Shaping a minibinder against archaeal ribosomal protein uL6

The starting design was a helical minibinder of 94 residues, modelled against loops and neighboring strands of uL6, an archaeal protein of the large ribosomal subunit. All the structures and binding changes described here were calculated, and none was measured.

The target sequence: MKKKIEKKIEVPDNVEVNIDGSKVKVKGPLGELERSFKLKENIYLKKENNKDVIIGCEKATKKEKKLINTTAAHIKNMIKGVVEGFEYKLQVCFSHFPISVEFDKEKGLLLIKNFLGENKERVAKILPDVDVEIKNDIVIVKGIDKEKVGQSAANIENATRIKAKDRRVYQDGIWIIEKAGKKV

The starting binder: GKISLEKLQEMMELAQIFYKAFKEEPPSKEEDELMKKLIKALKKAWFKFYPDLYQKYLNELADKELPPIKNRKERRKLFKKLKKYLKELEKANQ

Co-folded model of the target and the binder:
């Protein structure tokens, strides 16, 4: 049996949300985000009382419910991102000699040098509008877009992957230790 | 006793030269233990005496072209020299 499903997303006073069809713009203290959602024609996305966001469907199936829940989660993350941002912390680990880590902001690349004594640097792509701070052995990846921050952090972790069968295998690498303020 | 910046730089350079030799021949148990203790002591000394310069120097050192160890005789000599440096660092870190 199809049922009406409707979700309300509360918008803080310091955040402005603009909806143009399936395009959502979110503006807050830390910046602004914009995203277009692929919604079915029977799913409405609108503002309530010029403030809160309503997403729903009059006669929803499992497909509409899933899409509503996913879209609502993305909008909530956009709001959280422009208010407080998202931050990942990664730990630089080495067995014998320190790894050199340098952020090339112009190229959007994290350069990882002297990894396992290799002459060629390893490179991790840092997505646009994501910032990187390096404090001692901690790499801090932050930005207002949760997905870009998470992907950038994953790129760093993947850049230091080593073969499992290397007889000189060490615990060298750069590993995620905090995801959006939660220790892992 | 404060260790000069030039001395710490020398110690780090020689430690990196020694470390790069591990690619040609893996470290012995003694070499492995020395390097772990040495780098821990070096990092502690850098942060104690020159905290603002450590990361910048580490980046510069990573780009520096350093002469490789030629043979096992040089590797043994460098091992002994680095053991002496470890003792100096432990004293300076007290």
């Amino acid at each position: 049996m199809k049922k009406k499903i409707e979700k309300k997303i509360e918008v803080p006073d310091n955040v402005e949300v603009n909806i143009d069809g399936s395009k959502v713009k979110v503006k807050g203290p830390l910046g602004e985000l914009e995203r277009s959602f692929k919604l079915k024609e029977n799913i409405y996305l609108k503002k309530e009382n010029n403030k809160d966001v309503i997403i729903g469907c009059e006669k929803a199936t499992k497909k509409e419910k899933k899409l509503i829940n996913t879209t609502a989660a993305h909008i909530k993350n956009m709001i959280k991102g422009v208010v407080e941002g998202f931050e990942y912390k990664l730990q630089v680990c080495f067995s014998h000699f320190p790894i050199s880590v340098e952020f090339d902001k112009e190229k959007g690349l994290l350069l990882i040098k002297n990894f396992l004594g290799e002459n060629k640097e390893r490179v991790a792509k840092i997505l646009p509008d994501v910032d990187v701070e390096i404090k001692n052995d901690i790499v801090i990846v932050k930005g207002i877009d949760k997905e870009k921050v998470g992907q950038s952090a994953a790129n760093i972790e993947n850049a230091t992957r080593i073969k499992a069968k290397d007889r000189r295998v060490y615990q060298d690498g750069i590993w995620i230790i905090e995801k959006a303020g939660k220790k892992v | 006793g404060k260790i000069s910046l030039e001395k710490l730089q020398e110690m780090m350079e020689l430690a990196q030269i020694f470390y790069k030799a591990f690619k040609e021949e893996p470290p012995s148990k003694e070499e492995d233990e020395l390097m772990k203790k040495l780098i821990k002591a070096l990092k502690k000394a850098w942060f104690k005496f020159y905290p603002d310069l450590y990361q910048k120097y580490l980046n510069e050192l990573a780009d520096k072209e350093l002469p490789p160890i030629k043979n096992r005789k040089e590797r043994r000599k460098l091992f002994k020299k680095l053991k002496k440096y470890l003792k100096e660092l432990e004293k300076a870190n007290q």

Three binder helices met the target. On the first, M12, A15, Q16 and Y19 lay against the target's F97. On the second, D32 hydrogen-bonded to the target's H96, M35 and K36 flanked that ring, and I39 rested on the surrounding loop. Farther along, K43 paired with the target's D137 and F47 touched its N136. The third helix set L58 against the target's P98 and S100, and D63 in a salt bridge with its K113.

The first candidate changed M to Q at position 35 and F to H at position 47, and predicted affinity rose. Q35 still lay against the target's H96, and H47 against its N136. Each replacement put a hydrogen-bonding group beside a polar neighbor, which may have suited the site, though neither was tested alone. This became the working design.

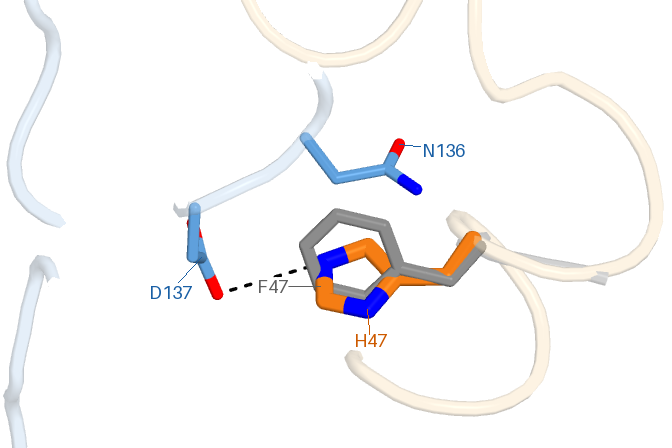
F to H at position 47 near the target's N136 and D137, with the old binder laid onto the new pose, the old side chain gray, the new one orange and target residues blue. These views use one predicted model apiece and draw its polar contacts as dashes; only those that persist from model to model count as bonds in the text.

Next came Y to K at position 54 and N to H at position 59, for a large predicted loss. Y54 had only grazed the target's F94 and D137, and N59 its S100 and E102. The candidate could not be placed reliably, which such light contacts did little to explain, and it was dropped.

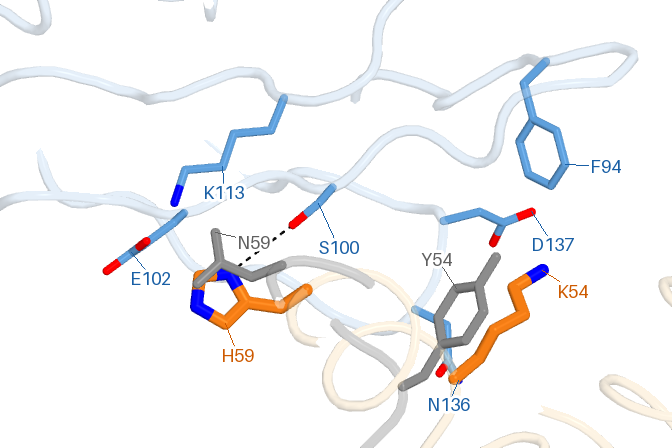
N to H at position 59 and Y to K at position 54, with the target's F94, S100, E102, K113, N136 and D137.

Changing I to N at position 39 and H to Y at position 47 was strongly disfavored by the calculation. I39 had nestled against the target's F94 and H96, and H47 against its N136. No dependable pose remained, perhaps because asparagine made a poor substitute for a hydrophobic side chain between rings.

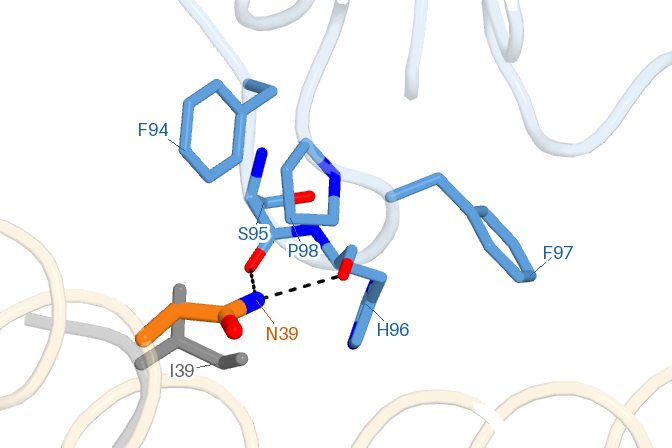
I to N at position 39, beside target residues F94 through P98.

With Y to F at position 19, K to Q at position 20 and Q to E at position 35, predicted affinity fell sharply. Y19 had touched the target's H96 and F97, Q35 had touched H96, and K20 had no stable partner. The pose became uncertain, leaving the missing hydroxyl and the altered charges all possible causes.

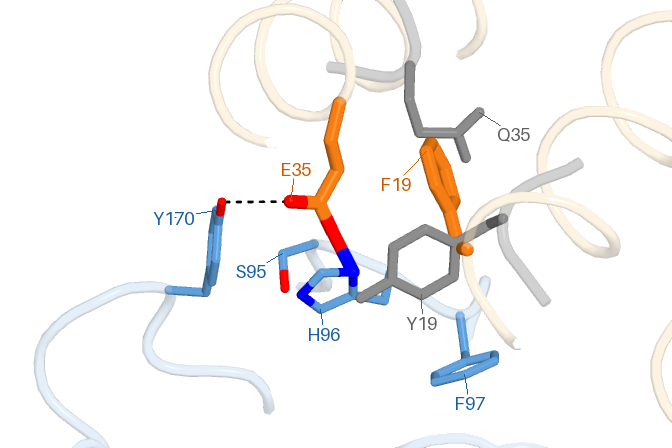
Y to F at position 19 and Q to E at position 35, with the target's S95, H96, F97 and Y170.

The predicted effect of Q to D at position 35 with Y to V at position 54 was strongly negative. Both side chains became shorter, plausibly too short for the target's H96 and its F94 and D137 respectively, though no trustworthy pose emerged to confirm that.

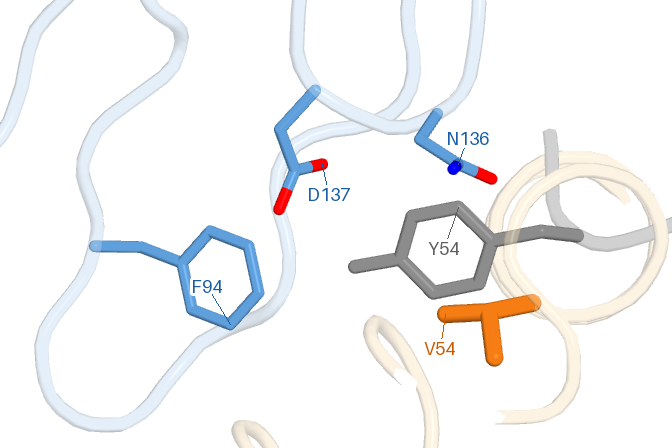
Y to V at position 54 near the target's F94, N136 and D137, with the candidate laid onto the earlier design's pose.

Another candidate changed P to R at position 51 and Y to R at position 54, and was predicted to destabilize the complex greatly. The old residues had brushed the target's N136 and D137. Arginine might have been expected to suit that aspartate, yet no clear binding arrangement appeared.

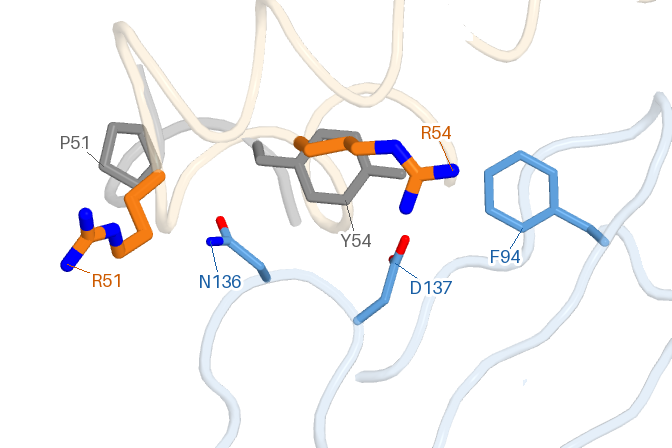
Y to R at position 54 and P to R at position 51 near the target's F94, N136 and D137, with the candidate laid onto the earlier design's pose.

L to T at position 58 and D to Y at position 63 brought a steep predicted loss. This shrank the side chain covering the target's P98 and S100 and removed the charge paired with its K113. Either could account for the unsettled pose.

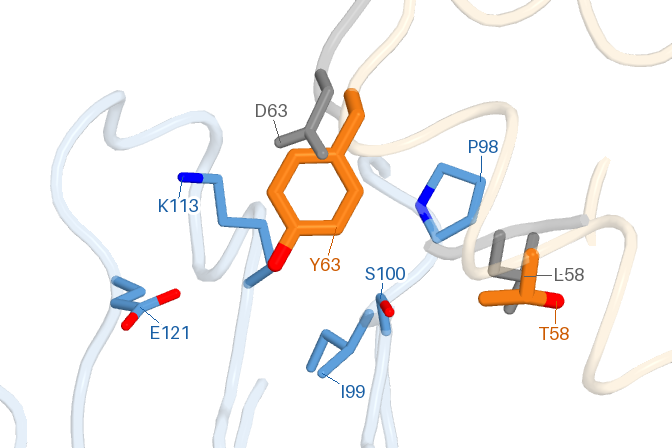
L to T at position 58 and D to Y at position 63, with the target's P98, I99, S100, K113 and E121.

The calculation heavily disfavored P to G at position 51, L to A at position 58 and D to F at position 63. The leucine's bulk and the acidic partner for the target's K113 were again gone, and glycine may have loosened the backbone. The binder's placement was unresolved.

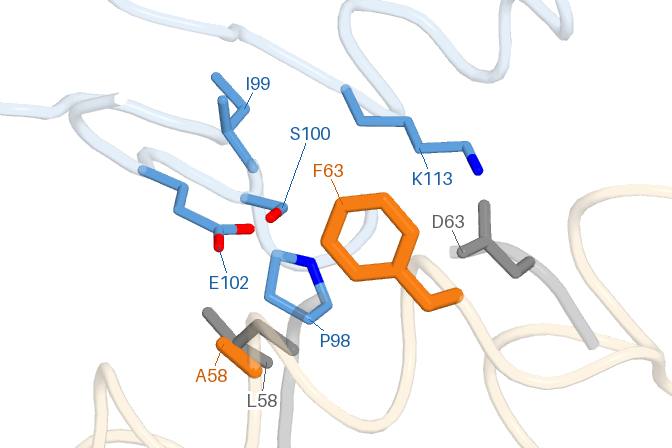
L to A at position 58 and D to F at position 63, with the target's P98, I99, S100, E102 and K113.

For L to M at position 58 with D to E at position 63, predicted affinity also fell a long way. Hydrophobic character and negative charge were both preserved, yet no convincing pose formed. Exact shape or reach may therefore have mattered near the target's P98 or K113.

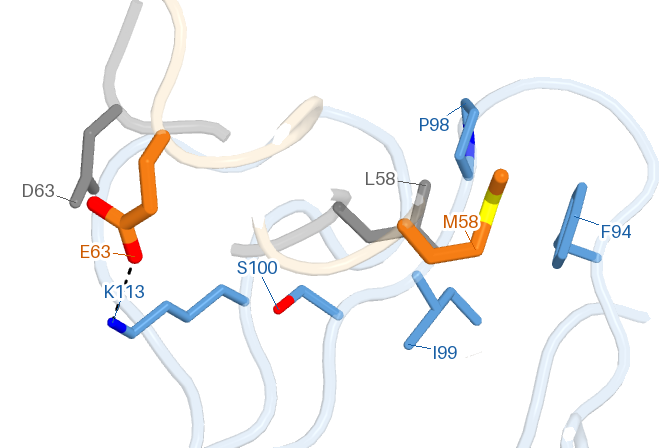
L to M at position 58 and D to E at position 63, with the target's F94, P98, I99, S100 and K113.

Y to F at position 19 together with Q to I at position 55 had a strongly negative predicted effect. Q55 had touched the target's I134 and hydrogen-bonded to its V101 backbone. Isoleucine cannot make that bond, a possible reason for the uncertain pose, although position 19 also lost its hydroxyl.

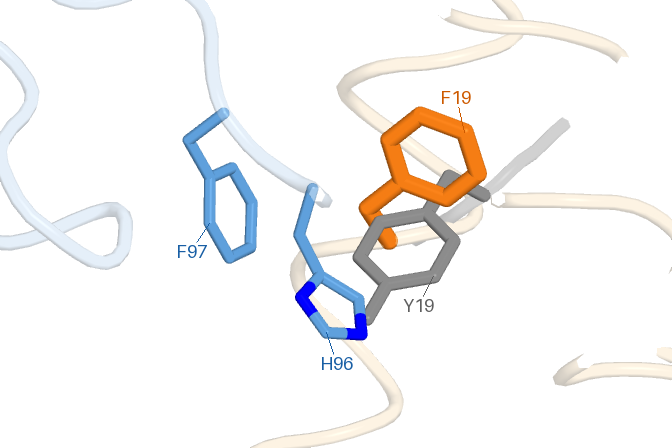
Y to F at position 19, beside the target's H96 and F97.

A candidate with P to R at position 51, N to R at position 59 and A to Q at position 62 showed a large predicted loss. A62 had sat against the target's K113, with N59 nearby. Crowding or charge repulsion there was plausible, but the model gave no firm pose.

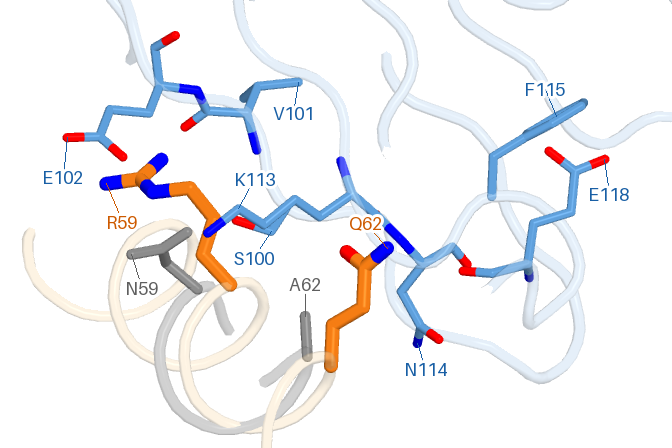
N to R at position 59 and A to Q at position 62 near the target's S100, E102 and K113, with the candidate laid onto the earlier design's pose.

Y to S at position 19, Y to N at position 54 and D to W at position 63 were predicted to destabilize the complex severely. The rings beside the target's F97 and F94 disappeared along with the charge facing its K113. Without a reliable pose, their contributions could not be separated.

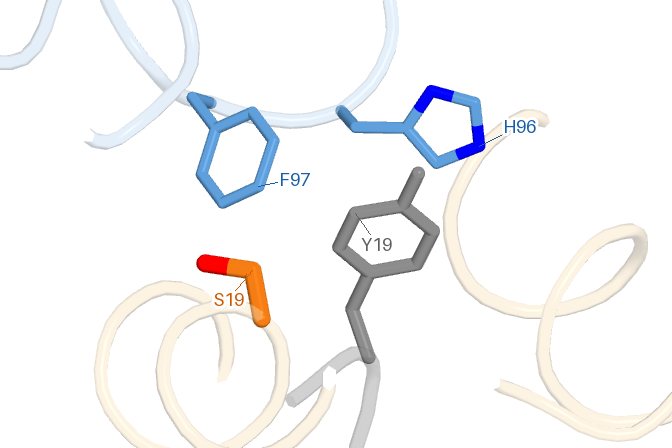
Y to S at position 19, beside the target's H96 and F97.

Predicted affinity fell substantially with Q to A at position 16, Q to N at position 35 and H to E at position 47. Here a pose survived: A16 still touched the target's F97, and N35 hydrogen-bonded to its H96 backbone. However, E47 lost contact with the target's N136, perhaps repelled by D137, and the binder's L58 left S100. The working design was unchanged.

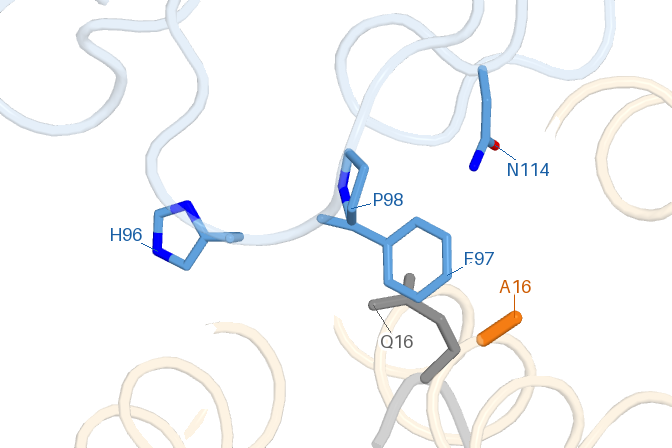
Q to A at position 16, with the target's H96, F97, P98 and N114.

Y to A at position 19, D to E at position 52 and K to R at position 73 gave a predicted gain. A19 kept contact with the target's F97, while positions 52 and 73 had no steady partners before or after. The binder's K23 now reached F97 and the L116 backbone, and I39 reached S95. Removing the ring may have let the helices settle closer, although the earlier serine candidate, with different companions, showed that smallness guaranteed nothing. All three replacements entered the working design.

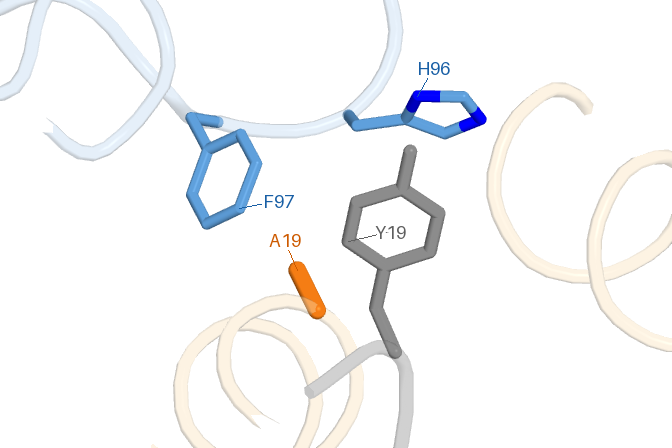
Y to A at position 19, beside the target's H96 and F97.

The calculation favored L to G at position 14 with L to K at position 53. Neither position steadily touched the target, before or after, so any effect was presumably indirect. The binder's K43 traded its salt bridge with the target's D137 for a hydrogen bond to the F94 backbone, and H47 bonded to D137. Both replacements were carried forward.

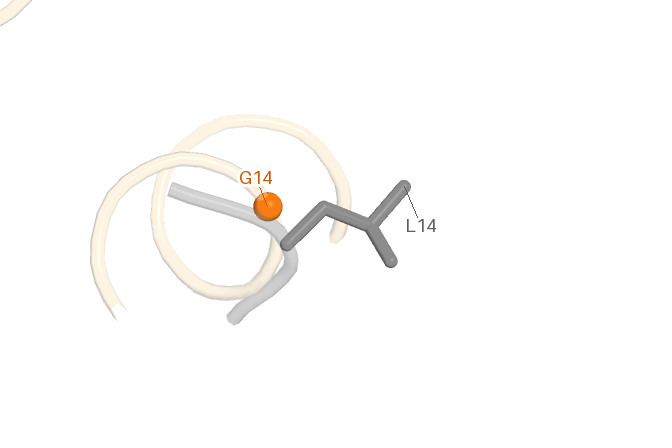
L to G at position 14, with no target residue close enough to be drawn.

With A to Y at position 19, Q to Y at position 35 and H to F at position 47, the predicted effect was strongly negative. Q35 had been hydrogen-bonding to the target's H96 backbone and H47 to its D137. The pose became doubtful, perhaps because those bonds were lost or the tyrosines crowded H96. The candidate was discarded.

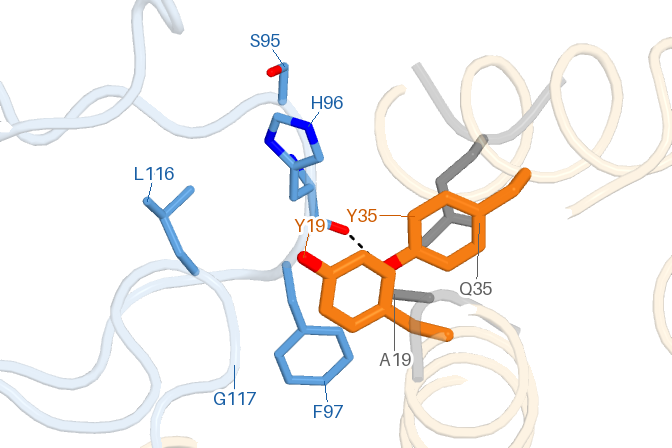
A to Y at position 19 and Q to Y at position 35, with the target's S95, H96, F97, L116 and G117.

Q to E at position 35 and D to E at position 63 produced a large predicted loss. E63 kept the salt bridge with the target's K113. E35 still touched its H96 but, lacking glutamine's amide donor, lost the backbone hydrogen bond, a plausible cause. The binder's A19 and I39 also lost contacts, and K43 returned to the target's D137. The working design stood.

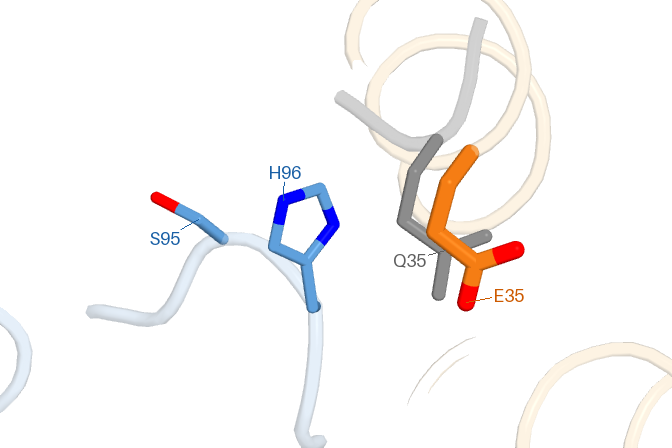
Q to E at position 35, beside the target's S95 and H96.

The best design overall was thus the one carrying G14, A19, Q35, H47, E52, K53 and R73. It had a confidently modelled interface and a large predicted gain over the start.

Its sequence: GKISLEKLQEMMEGAQIFAKAFKEEPPSKEEDELQKKLIKALKKAWHKFYPEKYQKYLNELADKELPPIKNRRERRKLFKKLKKYLKELEKANQ

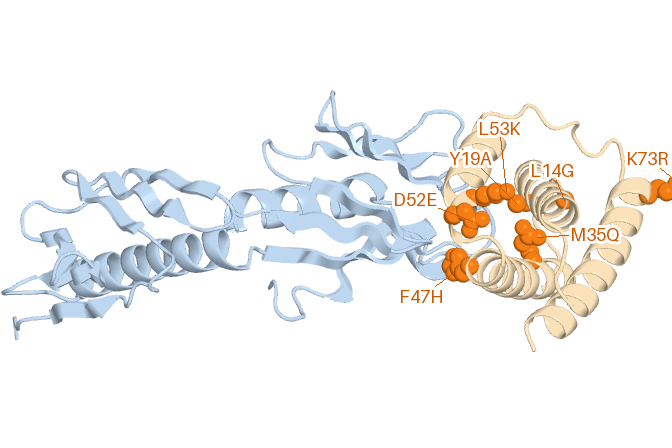
The whole final complex, with the target pale blue, the binder pale orange and side chains that differ from the start as orange spheres.

Although replacements were only tested in groups, the predictions favored a recognizable surface. Around the target's F94 to P98 loop, they favored a binder with small A19, hydrophobic I39 and L58, and a neutral amide of glutamine's length at position 35, with D32 bonding to H96. They favored donors for the target's backbone at K23, K43 and Q55, histidine at position 47 and tyrosine at 54 beside its N136 and D137, and N59, compact A62 and acidic D63 facing its K113. The combinations to avoid, by these predictions, included acids at positions 35 or 47, arginines along the third helix, and even conservative substitutes for L58 and D63.